# Reading a helical surface: a nanobody against a bacterial sigma factor

The surface in this talk posed a mixed chemical problem. Two helices offered small hydrophobic side chains (Val22, Val23, Ala33), polar ones (Gln19, Ser26, Ser34, Thr37) and one large aromatic, Trp41. Loops beside them added greasy Ile15 and Pro16, along with acidic Asp13 and Asp31. A binder had to cover the greasy patches without leaving the polar groups unpaired.

The target was a Sigma-70 family RNA polymerase sigma factor from Bacteria, a protein that helps the polymerase find promoters. The binder was a nanobody, which makes most of its contacts through three loops, CDR1 to CDR3. Every structure and binding effect described here came from computation; none was measured. Residues are numbered sequentially along each chain.

Target sequence: MSERAPQSSSRGDLIPIEQERVVIASLQQGDRASFATLYGWYGELIYRQAILPRLPIPELAEDCLRETFRTALEKIGSFRLENRSIFFWLRRIAVNKAIDTYRRYKRDERLVEAIQQEPGEPMSGTPPQPDRGLEVEDLKRQVGAALESLNARYAKALRLRLLEERGREECAEILGVTVGNFDVILHRATKAFRKVYPP

Starting nanobody: QVQLQESGGGLVQAGGSLRLSCKASGIFISNLQMTWYRQAPGKERELVALIAIGDTTTTVDSVKGRFTISRDNVQNTVYLEMNNLKPEDTAVYYCNALRVTTGTQYWGQGTQVTVSS

Predicted starting complex, target first:
Amino acid sequence: MSERAPQSSSRGDLIPIEQERVVIASLQQGDRASFATLYGWYGELIYRQAILPRLPIPELAEDCLRETFRTALEKIGSFRLENRSIFFWLRRIAVNKAIDTYRRYKRDERLVEAIQQEPGEPMSGTPPQPDRGLEVEDLKRQVGAALESLNARYAKALRLRLLEERGREECAEILGVTVGNFDVILHRATKAFRKVYPP
Amino acid sequence: QVQLQESGGGLVQAGGSLRLSCKASGIFISNLQMTWYRQAPGKERELVALIAIGDTTTTVDSVKGRFTISRDNVQNTVYLEMNNLKPEDTAVYYCNALRVTTGTQYWGQGTQVTVSS
């Protein structure tokens, strides 16, 4: 028999398809213990190959892994095992979540940088330093808390212009104001944000 | 060299019980997923029961409640406890080991189970 020599392969098709079929059927029948088997097969592989390369921030990557498998469990009832391993379905979920998470993380980071550099009340002393030692969870929590503490119109203006990177005219249209009024709202929103999230 | 050796098969009356054993040598089963398959005459081989590295078990519906897979890592042996046996359980039973991280499989030679009416 030309049984191929064992390979230290990063491919996701290492589990015999009939074993996947039985475990997936058990999950679809409500046997939650079989989830541990699925996670044991693919958890590390998904983390290392799908998530970390796209989201190289360990705390976010670990949360992304948990969310990937939570989503998989929610959707397993409609999953149909064809002629490909369930690994590729899991990978698609993980990749999409990792990309979305990374984009949100980078947008929060840019918002803080943009506000610290934008015109407003004079800051005392030196320009803000980009190396503040912020942890990923701290940044996400702090930005979210700051936006939630603002007037809803201010929070929306910052979100549209700085996080979603929409043009001034589009932002004004969405808010139902003139471009000039939008500029005033954005300026005030920026000042309000600095008060609750100082450099 | 890695070997898996099944034992405990034989002839049994319907309603009876058997315990199959699969002794491994040359490899430790504690790091492996272990599976029992069976093949009846004229039929394709089918999965019966699986025990994962963390000892979570999965059994197919046709034997659920009647068969139990277990293992003893000290004896390096996996078991299939078969109760309330039926003529349709007649088959050659095979032990399979899988190293999940590499996909490498090892197979035993099989043991015959015959259930008479």

In the starting model, the binder's Gln33 in CDR1 hydrogen-bonded to the target's Gln19 and Trp41. Leu50, Thr56 and Thr58 in CDR2 lay against the helices, while Leu98 and Val100 in CDR3 covered Pro16, Ile15 and Trp41. Each step changed the parent, meaning the best design so far.

## 1. Q33W/T56Y

The first swap put large aromatics at two positions, one in CDR1 and one in CDR2. It was predicted to be severely harmful, so the starting design remained the parent. Gln33 had hydrogen-bonded to the target's Gln19 and Trp41 and rested on the Trp41 ring, while Thr56 had sat against Ala33. With both aromatics in place, the model found no placement it could trust. Bulk may have been the problem, but the pair was tested together, so neither residue can be blamed alone.

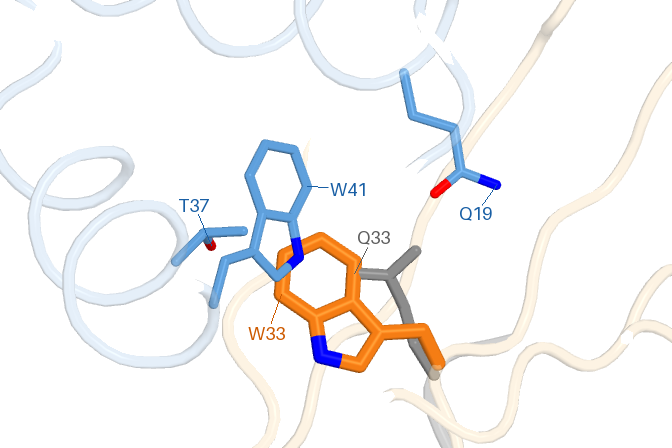
Q33W, with the old side chain in gray and the new one in orange, laid onto the earlier design's pose near the target's Gln19, Thr37 and Trp41 in blue. Here and below, any dashes link polar atoms that lie close in one sampled model; some don't hold up in repeat predictions, and the text doesn't count them.

## 2. T102L

Next came a single swap in CDR3, from a small polar residue to a greasy one. It was predicted to be harmless, ranking level with the parent, which was kept. Thr102 had only grazed the target's Pro6 and Leu14, and Leu102 did the same. Elsewhere, the binder's Leu98 lost its contact with Pro16. The extra hydrophobic surface probably bought little because it found no firm partner.

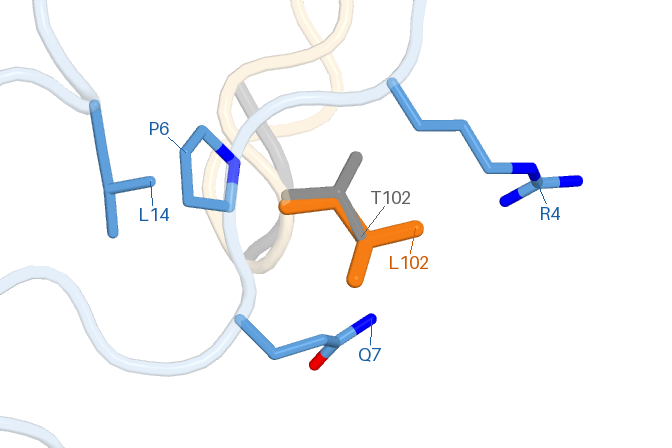
T102L, shown near the target's Pro6 and Leu14.

## 3. L98D/T104Y

This step changed two CDR3 positions, giving one an acid and the other an aromatic ring. The result ranked far worse, and the parent stayed in place. Leu98 had packed against the target's Pro16, and Thr104 had lightly touched Pro6. The new version gave no dependable pose. A charged aspartate is a poor replacement for leucine beside proline, which is a likely part of the trouble, though T104Y was never separated from it.

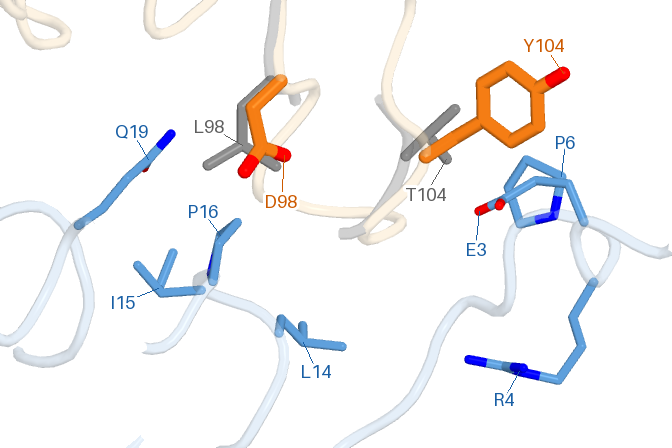
L98D/T104Y, laid onto the earlier design's pose, near the target's Pro6, Ile15 and Pro16.

## 4. G54E

Here one CDR2 glycine became glutamate. The swap was predicted to boost binding, and the new design became the parent. Gly54 had made no steady contact with the target. Glu54 reached the neighborhood of Ala36 and Thr37, though only loosely. Since this was the only change, the gain belongs to it. A plausible reason is that a longer, polar side chain could approach Thr37, where glycine had nothing to offer.

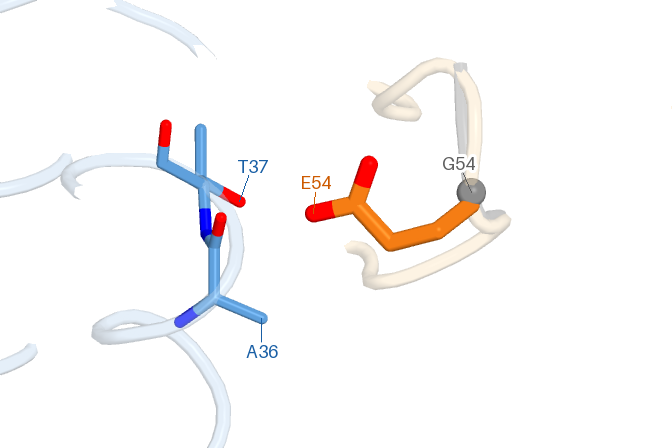
G54E, shown near the target's Ala36 and Thr37.

## 5. E54G/T58V

The next swap returned position 54 to glycine and, also in CDR2, replaced Thr58 with valine. It was expected to be a much weaker binder, and the parent was retained. Glu54's light contact with the target's Ala36 and Thr37 disappeared. At position 58, threonine had rested on Val22 and Val23, whereas valine kept only Val22. Losing Glu54 fits the previous step, but these modest contact changes don't fully explain so large a drop, and the two edits can't be separated here.

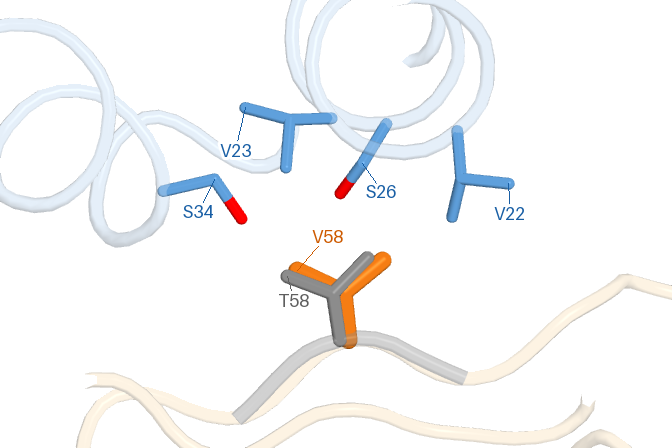
T58V, shown near the target's Val22, Val23 and Ser26.

## 6. Q33N/E54S

This step shortened two polar side chains, one in CDR1 and one in CDR2. Binding was predicted to diminish sharply, so the parent did not change. Gln33 had paired with the target's Gln19 and Trp41, and Glu54 had hovered near Ala36 and Thr37. No trustworthy pose came back for the double variant. Asparagine keeps glutamine's amide but is shorter, so reach may have mattered; the test leaves open how much each edit cost.

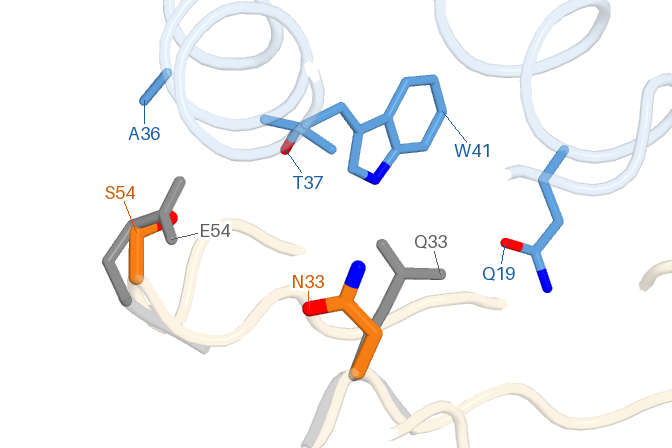
Q33N/E54S, laid onto the earlier design's pose, near the target's Gln19, Thr37 and Trp41.

## 7. T56H/T58V

Two CDR2 threonines changed together, one to histidine and the other to valine. The pair ranked better than the parent and replaced it. Thr56 had touched only the target's Ala33. His56 also packed on Ser34 and hydrogen-bonded to Asp31 and Ser34, including Ser34's backbone. Val58 exchanged Val23 for Ser26 while keeping Val22. Nearby, Glu54 now hydrogen-bonded to Thr37, and Leu50 gained Val23, although Val60 let go of Val22. Histidine's ability to pair with polar neighbors probably helped, but the credit is shared between the two edits.

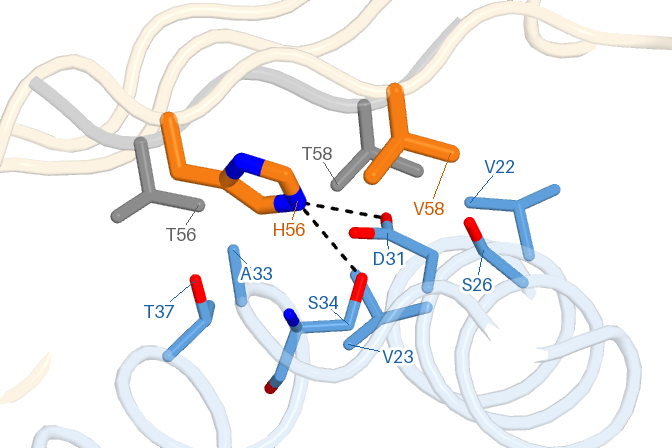
T56H/T58V, shown near the target's Val22, Ser26, Asp31 and Ser34.

## 8. I53V/T101G

This swap trimmed one side chain in CDR2 and another in CDR3. It was predicted to be helpful, and the design was carried forward as the parent. The contacts offer no clear reason. Position 53 had no steady partner on the target before or after, and position 101 went from grazing Leu14 to grazing Asp13. The gain is best recorded as unexplained and as belonging to the pair.

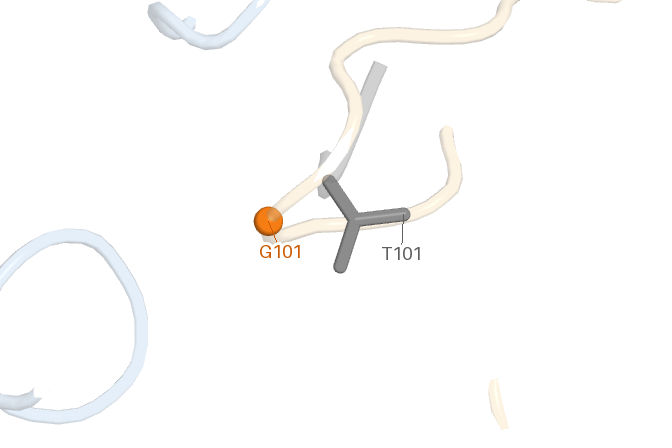
T101G, with no target residue close enough to be drawn.

## 9. T35I/L50Y

A greasy side chain then went into CDR1 and a larger aromatic into CDR2. The result was predicted to bind far more weakly, and the parent was kept. Thr35 had lightly touched the target's Gln19, while Leu50 had packed on Gln19 and Val23. The new pair produced no reliable pose. Tyrosine is bulkier than leucine and may have crowded the helix, but T35I could equally have contributed.

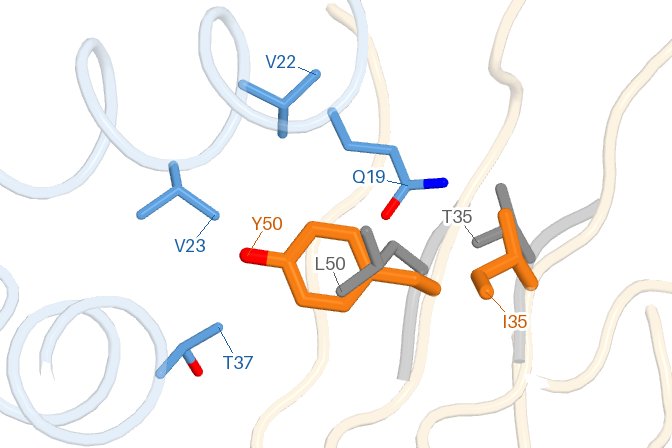
T35I/L50Y, shown near the target's Gln19, Val22 and Val23.

## 10. Q33H

Position 33 in CDR1 was tested alone, with histidine in place of glutamine. It ranked far worse, leaving the parent unchanged. His33 still lay against the target's Trp41, but the hydrogen bonds to Gln19 and Trp41 were gone. Other binder contacts went too: Leu50 and Asn96 each lost Gln19, and Val100 lost Ile15. Stacking on the tryptophan was apparently not enough to make up for the lost polar pairing.

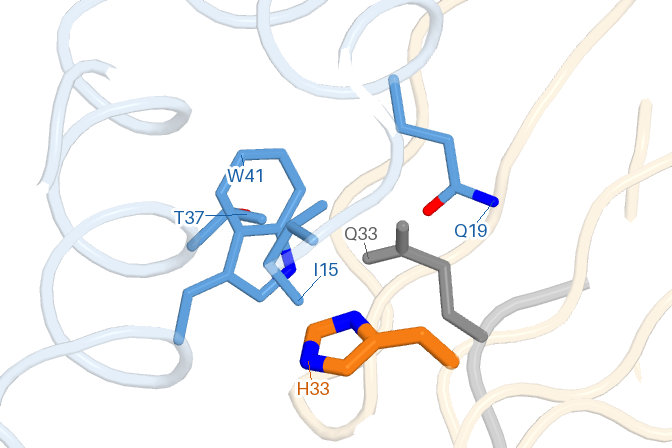
Q33H, shown near the target's Ile15, Gln19 and Trp41.

## 11. T102R

CDR3 position 102 came up again, this time with arginine. The swap was predicted to make essentially no difference, and the parent stood. Both Thr102 and Arg102 only skimmed the target's Gly12 and Asp13. Opposite charges could in principle attract here, but the model showed no firm contact between Arg102 and Asp13, which fits the flat result.

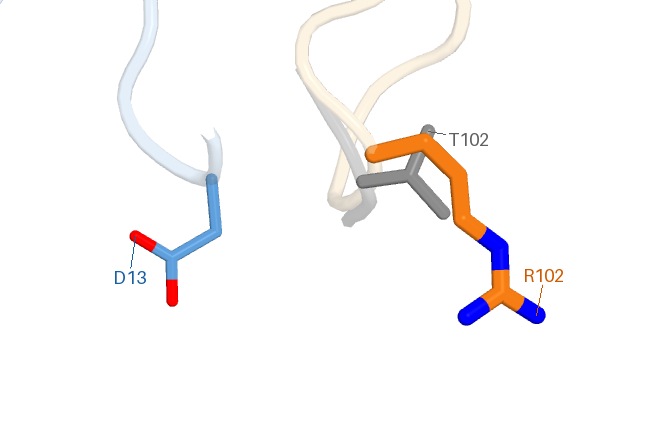
T102R, shown near the target's Asp13.

## 12. T35S/V58D

This step made a small trim in CDR1 and put an acid into CDR2. It was expected to be a weaker binder, so the parent was not replaced. Ser35 touched the target's Gln19 as lightly as Thr35 had. Asp58 hydrogen-bonded to Ser26 and Ser34 and still packed on Val22, yet it also sat close to the acidic Asp31. The binder's Tyr37 and Leu47 gained contacts with Glu18, while Asn96 lost its hydrogen bond to Gln19. Repulsion between the two acids is a reasonable suspect, though the edits were not tested apart.

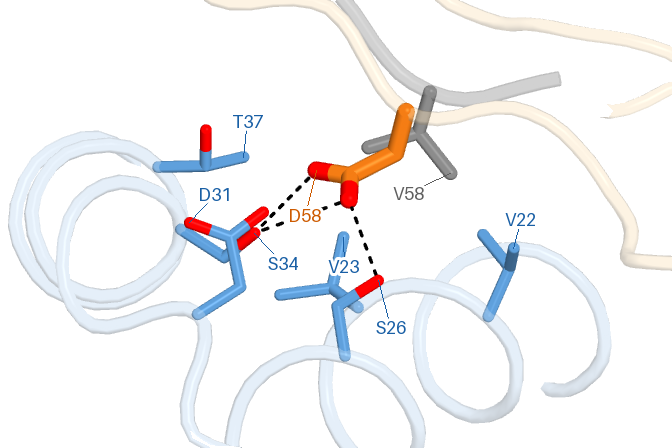
V58D, shown near the target's Val22, Ser26, Asp31 and Ser34.

## 13. H56N

Histidine 56 in CDR2 was replaced by asparagine. The two ranked about equally, and the parent kept its histidine. His56 had hydrogen-bonded to the target's Asp31 and Ser34 and packed on Ala33 and Ser34. Asn56 kept Ala33 and the Ser34 hydrogen bond, and traded Asp31 for Thr37. One polar partner appears to have compensated for the other.

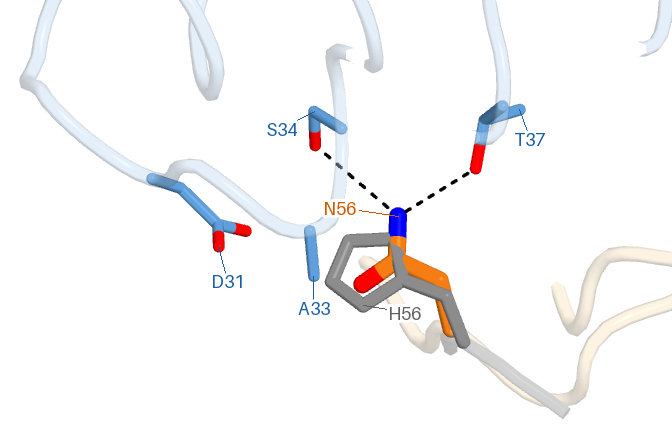
H56N, shown near the target's Asp31, Ser34 and Thr37.

## 14. D55G/H56N

The same asparagine was then combined with glycine at the neighboring CDR2 position. Predicted binding was again nearly unchanged, and the parent remained. Position 55 had no steady contact with the target in either version, and Asn56 made the same contacts as in the previous step. Removing an acid that touched nothing would be expected to matter little.

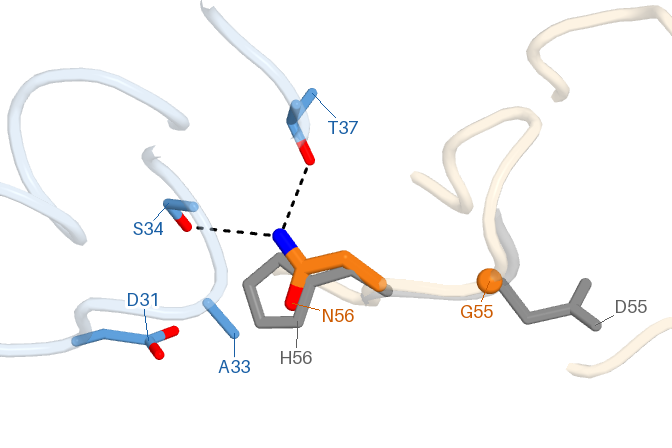
D55G/H56N, shown near the target's Asp31, Ser34 and Thr37.

## 15. Q33H/E54T

Histidine returned at position 33, now joined by threonine at CDR2 position 54. This was predicted to be strongly harmful, and the parent held. His33 kept Trp41 but lost the hydrogen bonds to the target's Gln19 and Trp41. Glu54 had packed on Thr37 and hydrogen-bonded to its side chain and backbone; Thr54 made no steady contact. Q33H alone had already ranked far worse, so the added cost of E54T, if any, remains unknown.

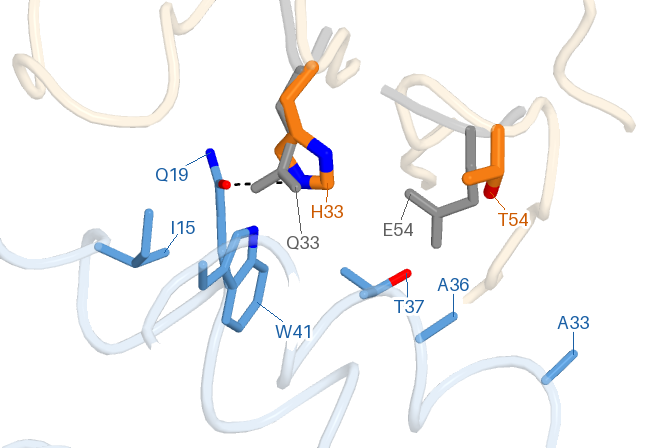
Q33H/E54T, shown near the target's Gln19, Thr37 and Trp41.

## 16. Q33L/G103N

Next, leucine replaced Gln33 in CDR1 and asparagine replaced Gly103 in CDR3. The double swap ranked worse, and the parent was kept. Leu33 packed on the target's Gln19 and Trp41 but could not hydrogen-bond to them. Asn103 gained hydrogen bonds to the backbone of Asp13 and Leu14, where glycine had only brushed past. Those new bonds evidently did not rescue the design, and the lost polar pairing at position 33 is a likely reason.

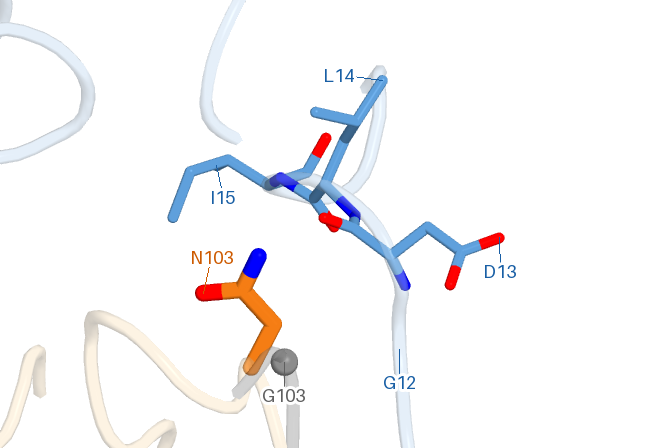
G103N, with the old binder laid onto the new pose, near the target's Asp13 and Leu14.

## 17. Q33L

The last swap tested leucine at position 33 by itself. It was predicted to diminish binding, and the parent stayed as it was. Leu33 packed on the target's Ile15, Gln19 and Trp41, so it gained greasy contact while losing both hydrogen bonds. Asn96 also lost its bond to Gln19, and Leu98 lost Ile15. Hydrophobic cover alone seems a poor substitute for a side chain that can also pair with polar groups.

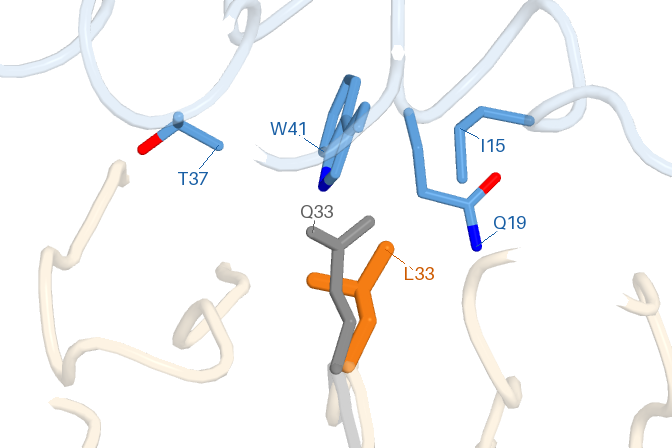
Q33L, shown near the target's Ile15, Gln19 and Trp41.

## The final design and what this target wants

The best design was the parent that emerged from step 8, carrying I53V, G54E, T56H, T58V and T101G. It was predicted to be a much stronger binder than the start.

Final nanobody: QVQLQESGGGLVQAGGSLRLSCKASGIFISNLQMTWYRQAPGKERELVALIAVEDHTVTVDSVKGRFTISRDNVQNTVYLEMNNLKPEDTAVYYCNALRVGTGTQYWGQGTQVTVSS

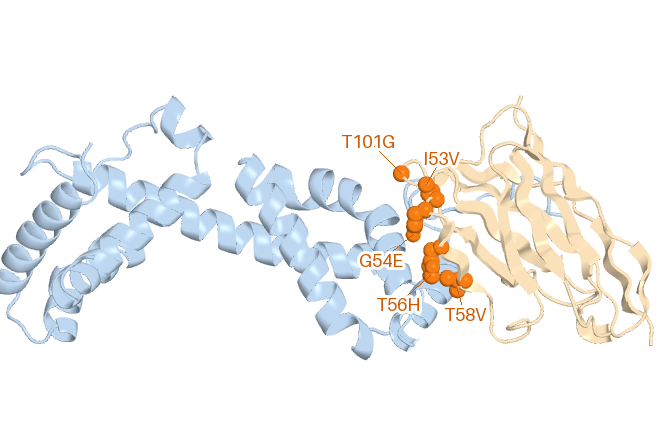
The whole final complex, with the target in pale blue, the binder in pale orange and the side chains that differ from the start as orange spheres.

The predictions favor glutamine at position 33, where it can hydrogen-bond to the target's Gln19 and Trp41 while lying against the tryptophan. Histidine and leucine each ranked worse alone, and tryptophan and asparagine failed in combination with other edits. In CDR2, glutamate at 54 suits Thr37, and glycine there is best avoided. Position 56 favors a side chain that can hydrogen-bond near Ser34, with histidine and asparagine about equal. Valine at 58 worked beside His56, against Val22 and Ser26; an acid there, close to Asp31, looks risky.

Leucines at 50 and 98 and valine at 100 supply the greasy contacts with Val23, Ile15, Pro16 and Trp41. Tyrosine at 50 and aspartate at 98 both appeared in failed pairs, so caution is sensible, though neither was tested alone. Position 102 tolerated leucine and arginine without gain, which makes it a weak place to seek improvement. Overall, the predictions favor modest greasy side chains over the valines and the Ile15 loop, with polar side chains of the right reach for Gln19, Ser34 and Thr37.